# Nanobody mutants against TniQ from Bacillales

Target, TniQ protein from Bacillales (possibly a single domain of it): MANIFEIRKKLEAFIELLASNRVDRFYPSALAKHLGISSSEAFNYLLERTGTGDQLILKWELRCPHCYRTINITNEIELDEEFQCNCGEEFDLRSSDFFPAFQINPSYKEFLKDEIKKKSNLSLRTLQMI

Starting nanobody, with both chains numbered sequentially: QVQLVESGGGLVQAGGTLKLSCAASGSVSNIVGQAWYRQAPGKQRELVASISLGGNTKYADSVKGRFTISKDNAENTLYLRMNSLKPEDTAVYYCKALQYRGSLVPDYWGQGTQVTVSS

Here is the predicted structure of the unmutated complex.
Amino acid sequence: MANIFEIRKKLEAFIELLASNRVDRFYPSALAKHLGISSSEAFNYLLERTGTGDQLILKWELRCPHCYRTINITNEIELDEEFQCNCGEEFDLRSSDFFPAFQINPSYKEFLKDEIKKKSNLSLRTLQMI
Amino acid sequence: QVQLVESGGGLVQAGGTLKLSCAASGSVSNIVGQAWYRQAPGKQRELVASISLGGNTKYADSVKGRFTISKDNAENTLYLRMNSLKPEDTAVYYCKALQYRGSLVPDYWGQGTQVTVSS
């Protein structure tokens, strides 16, 4: 059995890597591929990082069942409402039209930028002292 | 597969209270939304209340202020507390769950529980 603490450590590193490389949003399948686990397992681990002020924000991508483009991004799955796509088609929202994605919290991205800047400034100060 | 079993229905006088339960079993991980629907004889099934993964709730106008949806994640059970019941609330009540299954979000339905409100 995989050690859950090792998985969570790898998860933390994965999120930090993506945040540092200008990734804004990613799917559970990306983590699943990285760790060699199912997308359902990846989703469950990613949810652990979605609390208020945490690293990730769960989003739902609404995709048009006719043209397959993402036409809206919401915080919630919305059902039983009529929607009109820019492709010209109308349809009632169904759960099958929603796909989960994890947005990297912009505040976390700014935190990482500041941490990198602090390390660079400390390095410069150290060099100046010698 | 998720199996849903509703309970707690019955006969109650107008103004009364009932609490419905929906027990989920089977593969219950990654439930991302839950709802109660109802269907009166000869009418279409209608949404009564929903609760999102994050705990945000929505209610049909006809039940707002009288009904409360809640969930117990440790027991995998969805609840509907129904106060101030009216004869118009008479229906079969169905539980629905949405589950993330890797690339799809299928829905699952219970078989329903009868609620009858007498005047």

Every binding outcome here is a prediction drawn from a modeled structure, and neither was measured.

## Asn30Leu + Leu98Asn

Binder Asn30, in CDR1, hydrogen-bonded to the backbone of target Ser40 and rested against target Phe43. Leu98, in CDR3, lay against target Ile77, Leu79 and Ser95. The mutant's predicted affinity came out far behind that of the starting design, which remained the baseline.

No reliable binding pose emerged. Leucine cannot form side-chain hydrogen bonds and asparagine suits a greasy patch poorly, so either change could have been responsible.

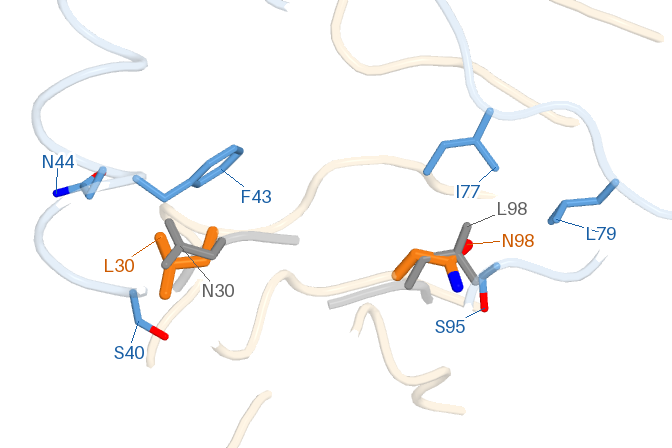
Asn30Leu + Leu98Asn, with old side chains gray, new ones orange, and target Ser40, Phe43, Ile77 and Leu79 among the blue residues. Throughout, dashed lines are the polar contacts of just the one model drawn; the description keeps to bonds found in a majority of the models.

## Tyr100Glu + Val105Ser

In CDR3, Tyr100 contacted target Pro28, Ser40, Phe43 and Pro100, while binder Val105 touched target Ser95 and hydrogen-bonded to it through its own backbone. The predicted outcome was a large loss of binding, and both changes were dropped.

The mutant could not be placed with confidence. Replacing an aromatic ring with a charge, and valine with a small polar group, probably removed needed hydrophobic packing.

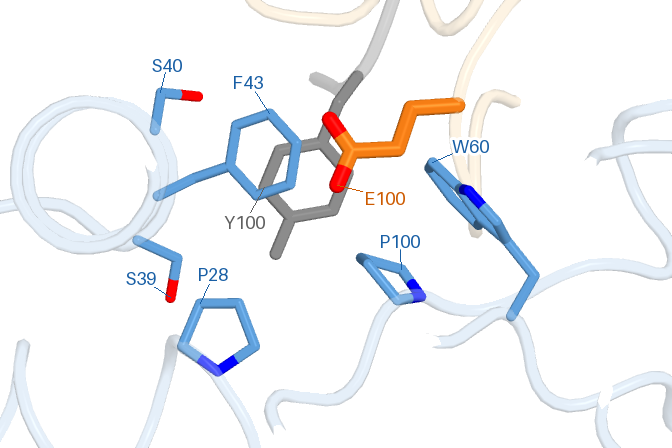
Tyr100Glu, overlaid on the earlier design's pose, with target Pro28, Ser40, Phe43 and Pro100.

## Ser29Ile + Ser103Asp

Ser29, in CDR1, had no consistent target contact, and Ser103, in CDR3, only grazed target Phe99. This binder was a stronger predicted hit and became the baseline.

Binder Ile29 brushed target Ser40 and Asn44, and binder Asp103 still only grazed target Phe99. Binder Asn30, however, gained a second hydrogen bond to target Ser40 and packing against target Asn44. The benefit may have been indirect, through a better-seated CDR1, and could not be assigned to either change alone.

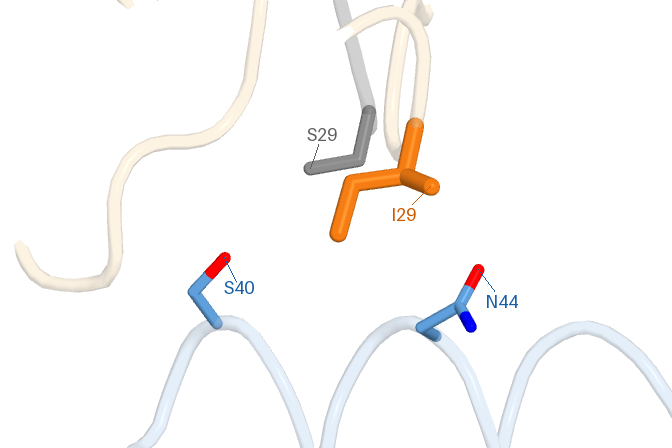
Ser29Ile beside target Ser40 and Asn44.

## Asn30Pro + Gly102Asp

Binder Asn30 now made two hydrogen bonds to target Ser40 and lay against target Phe43 and Asn44. Gly102, in CDR3, skimmed target Ser39 and Ser40. When the pair was modeled, the complex was strongly destabilized, so the baseline stood.

Binder Pro30 contacted target Phe43, Asn44 and Leu47 but made neither hydrogen bond, and binder Asp102 hardly reached target Ser40. Binder Tyr100 gained packing against target Pro28 and Ser39, while binder Leu104 lost its hold on target Phe99. The missing bonds, or tighter backbone constraints in either loop, may explain the loss.

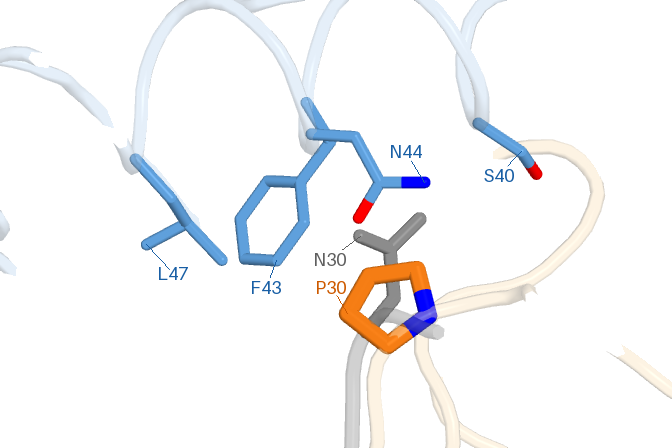
Asn30Pro with target Ser40, Phe43, Asn44 and Leu47.

## Asn30His + Val32Leu

Both changes lay in CDR1, where Asn30 bonded to target Ser40 and Val32 nestled against target Phe43 and Trp60. Set against the baseline, the computed affinity came out far behind, and neither change was kept.

There was no dependable pose to inspect. Both replacements were bulkier, so crowding against the target's aromatic rings was a plausible cause.

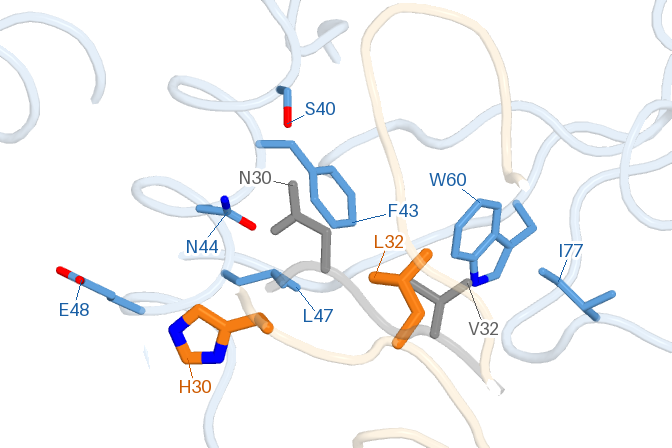
Asn30His + Val32Leu with target Ser40, Phe43, Asn44 and Trp60.

## Tyr100Phe + Pro106His

In CDR3, Tyr100 rested on target Ser40, Phe43 and Pro100, and binder Pro106 lightly touched target Ser95. The outcome was a predicted gain in binding, and this mutant became the baseline.

Binder Phe100 kept the packing against target Phe43 and Pro100, while binder His106 stayed peripheral. Binder Asp103 and Asp107 gained hydrogen bonds to target Ser39 and Ser95, respectively, and binder Val105 reached target Ile77. In exchange, binder Asn30 lost its second bond to target Ser40, and binder Leu98 its contact with target Ser95. CDR3 may have settled more favorably, through either change or both.

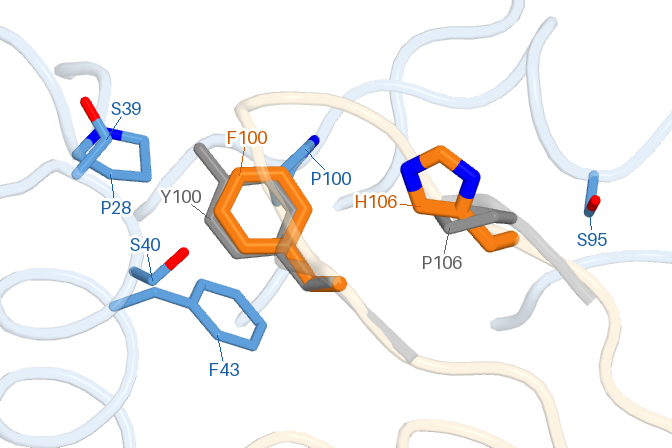
Tyr100Phe + Pro106His with target Ser40, Phe43, Ser95 and Pro100.

## Leu98Thr + Val105Gln

Binder Leu98 covered target Ile77 and Leu79, and binder Val105 fitted among target Trp60, Ile77 and Ser95. This binder was a much weaker predicted hit than the baseline and was set aside.

Modeling gave no trustworthy pose. Both changes put polar groups where aliphatic side chains had met a largely nonpolar surface, which likely made burial less favorable.

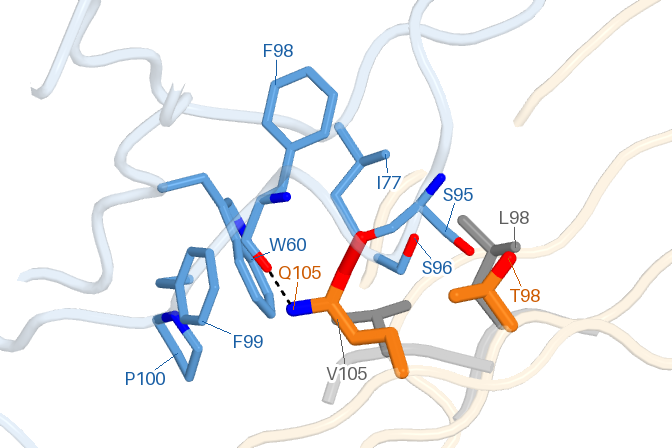
Leu98Thr + Val105Gln with target Trp60, Ile77 and Ser95.

## Leu98Met + Val105His

The same CDR3 positions changed again: Leu98, against target Ile77 and Leu79, and Val105, against target Trp60, Ile77 and Ser95. In the model, the complex was greatly destabilized, and the baseline was retained.

Binder Met98 touched target Leu79 and Ser95. Binder His105 contacted target Trp60, Ser95 and Ser96 and hydrogen-bonded to the backbone of target Ser95 and Phe98. Binder Ile29, Val32 and Leu53 also gained packing. Yet both changed positions lost target Ile77, and binder Leu104 lost target Phe99, suggesting that the fit of CDR3 mattered more than added contacts.

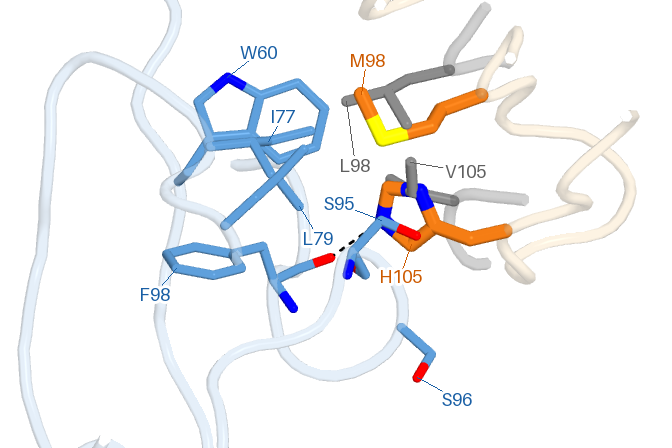
Leu98Met + Val105His with target Trp60, Ile77, Leu79, Ser95, Ser96 and Phe98.

## Ser50Ile + Arg101Asn

Ser50, in CDR2, made no lasting target contact, and Arg101, in CDR3, only brushed target Ser40. Predicted affinity came out about even with the baseline, which was kept.

Binder Ile50 reached target Leu79 and binder Asn101 hydrogen-bonded to target Ser40, but the backbone bond from binder Val105 to target Ser95 disappeared. The gains and the loss may have canceled.

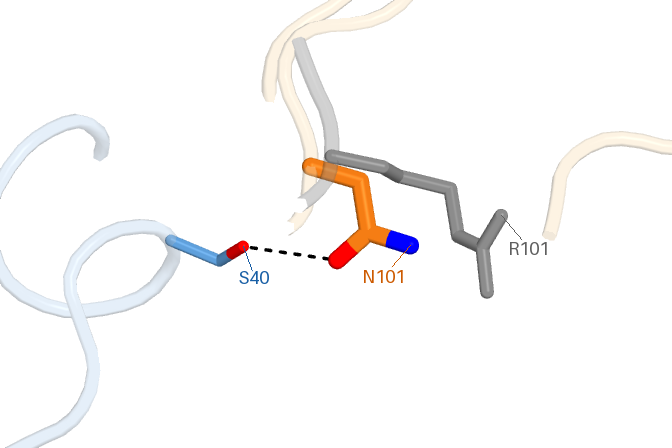
Arg101Asn beside target Ser40.

## Leu98Gln + His106Leu

In CDR3, Leu98 lay on target Ile77 and Leu79, while His106 just reached target Ser95. The computed outcome was a large loss of binding, and the changes were discarded.

The nanobody adopted a different pose, with its Gln98 hydrogen-bonding to target Asp24 and Arg25 and its Leu106 against target Arg22 and Val23. Losing the leucine at binder position 98 may have undermined the original site, though that change was not isolated.

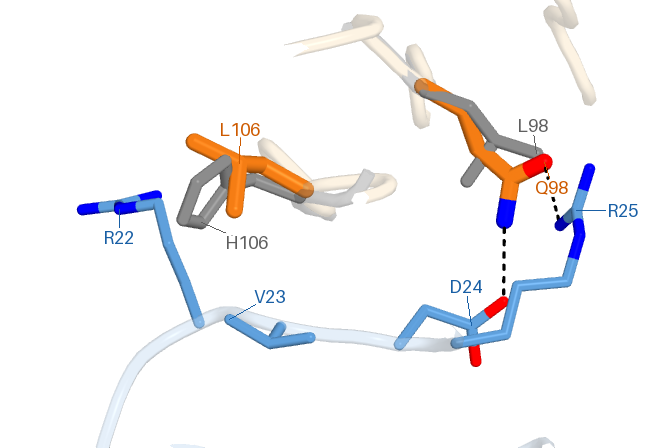
Leu98Gln + His106Leu, with the earlier binder overlaid on the mutant's pose, near target Arg22, Val23, Asp24 and Arg25.

## Phe100Lys + Arg101Asn

Binder Phe100 sat against target Phe43 and Pro100, and its CDR3 neighbor Arg101 skimmed target Ser40. The mutant was predicted to be a far weaker hit, leaving the baseline in place.

The pose changed here too. Binder Lys100 lay against target Tyr27, close to the like charge of target Arg63, and binder Asn101 had no stable partner. Since Arg101Asn had been tolerated alongside Ser50Ile, exchanging the ring for a charge was the likelier cause.

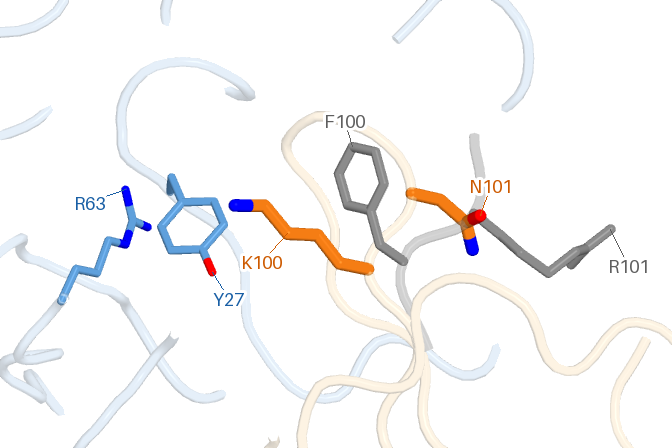
Phe100Lys + Arg101Asn, with the earlier binder overlaid on the mutant's pose, near target Tyr27 and Arg63.

## Phe100Tyr + Arg101Glu

This pair restored the hydroxyl on the binder ring facing target Phe43 and Pro100, and reversed the binder charge beside target Ser40. When it was modeled, the complex was essentially unaffected, and the baseline stayed.

Binder Tyr100 kept both ring contacts and added target Ser39, while binder Glu101 only grazed target Ser40. Either aromatic residue seemed acceptable, a reason not to credit the earlier gain to Tyr100Phe alone.

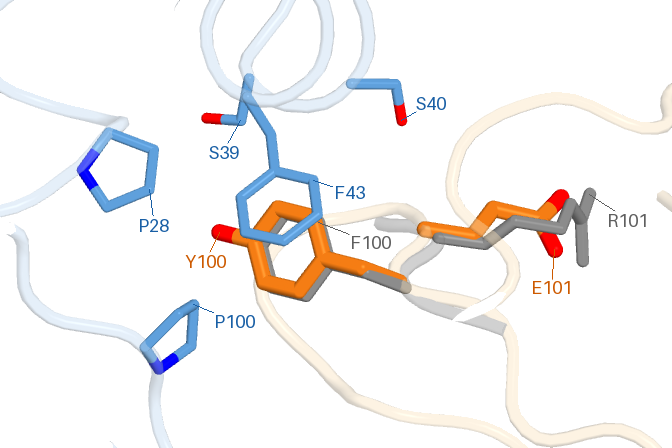
Phe100Tyr + Arg101Glu with target Ser39, Ser40, Phe43 and Pro100.

## Asn30Arg + Asn56Arg

Binder Asn30 bonded to the backbone of target Ser40 and touched target Phe43 and Asn44. Asn56, in CDR2, hydrogen-bonded to target Glu76. The mutant's predicted affinity came out behind the baseline's, so it was not carried forward.

Binder Arg30 lay along target Ser40, Phe43 and Asn44, trading the backbone bond for one to target Asn44. Binder Arg56 touched target Glu76 without a hydrogen bond or salt bridge. The long arginines probably could not reproduce the bonding geometry of the short asparagines.

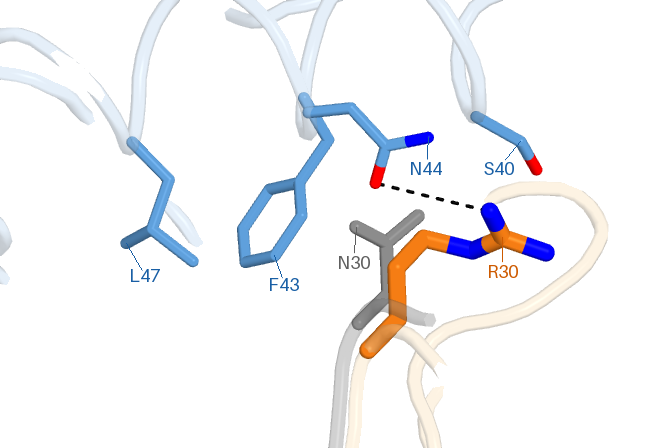
Asn30Arg with target Ser40, Phe43, Asn44 and Leu47.

## Ser52Lys + Asn56Lys

In CDR2, Ser52 and Asn56 both touched and hydrogen-bonded to target Glu76. The predicted outcome was no real change in binding, and the baseline held.

Both hydrogen bonds vanished. Binder Lys52 still lay against target Glu76 and formed a salt bridge with target Glu78, while binder Lys56 scarcely reached target Glu76. The new charge pair may have offset the lost bonds.

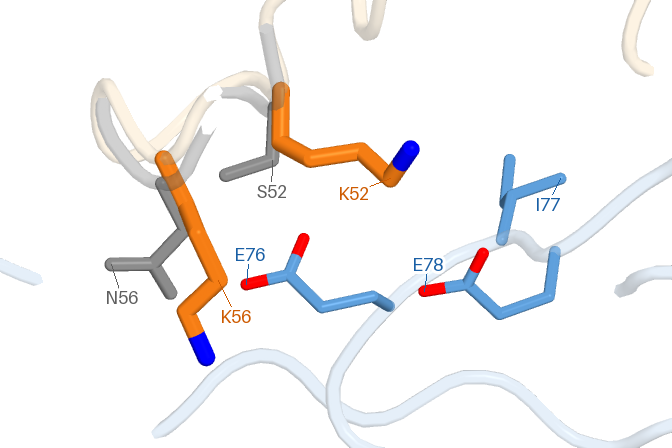
Ser52Lys + Asn56Lys with target Glu76, Ile77 and Glu78.

## Arg101Glu + Val105Arg

In CDR3, Arg101 brushed target Ser40, while Val105 fitted against target Trp60, Ile77 and Ser95. This binder was a far weaker predicted hit than the baseline and was dropped.

No convincing pose was found. Arg101Glu had been tolerated alongside Phe100Tyr, so the more probable cause was a long, charged arginine in the compact space that valine had filled.

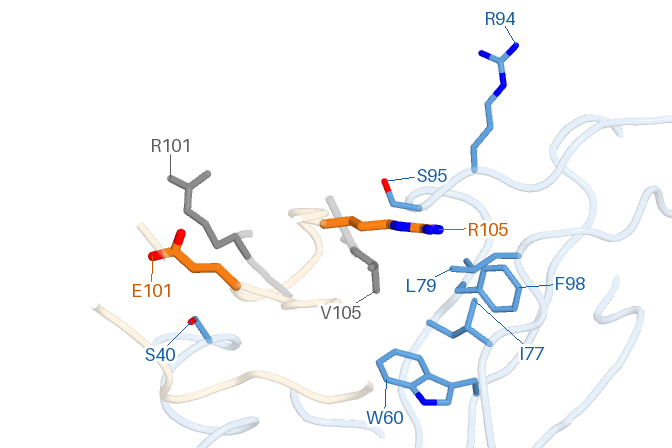
Arg101Glu + Val105Arg with target Ser40, Trp60, Ile77 and Ser95.

## Ser29Ile + Tyr100Phe + Ser103Asp + Pro106His

The best design carried these four changes and was predicted to bind far better than the starting nanobody, with a confidently modeled interface.

Final sequence: QVQLVESGGGLVQAGGTLKLSCAASGSVINIVGQAWYRQAPGKQRELVASISLGGNTKYADSVKGRFTISKDNAENTLYLRMNSLKPEDTAVYYCKALQFRGDLVHDYWGQGTQVTVSS

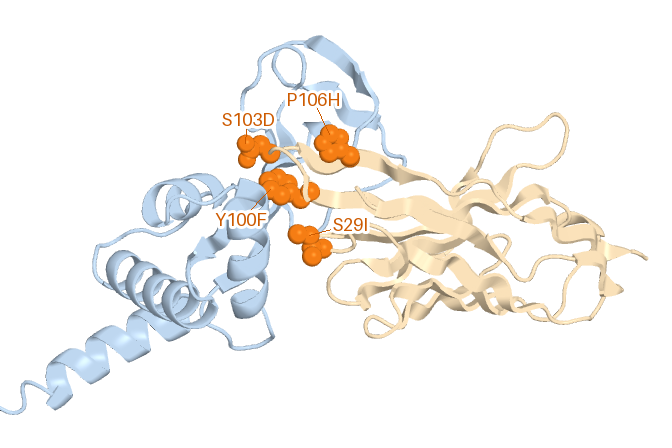
The whole final complex, with the target pale blue, the binder pale orange and the side chains that differ from the start as orange spheres.

## What the predictions favor against TniQ

The predictions favored a closely fitted hydrophobic center. Binder position 100 suited an aromatic ring, phenylalanine or tyrosine, against target Phe43 and Pro100. Around it, binder Leu98 covered target Ile77 and Leu79, binder Val105 met target Trp60, Ile77 and Ser95, and binder Val32 met target Phe43 and Trp60.

Short polar side chains surrounded that center. Binder Asn30 bonded to the backbone of target Ser40, and every mutant replacing it fell behind. Binder Asp103 and Asp107 bonded to target Ser39 and Ser95, and framework Tyr37 added a bond to target Asp80. Binder Ser52 and Asn56 engaged target Glu76, although a lysine pair served about as well. Binder positions 50 and 101 also tolerated change, and both gains included changes at lightly engaged positions (29, 103 and 106).

The predictions argued against a charge at binder position 100, polar or differently shaped replacements for Leu98 and Val105, and added bulk at positions 30 and 32. Extra contacts did not by themselves mean better predicted binding. Because every mutant carried two changes, these preferences for individual positions remain inferences.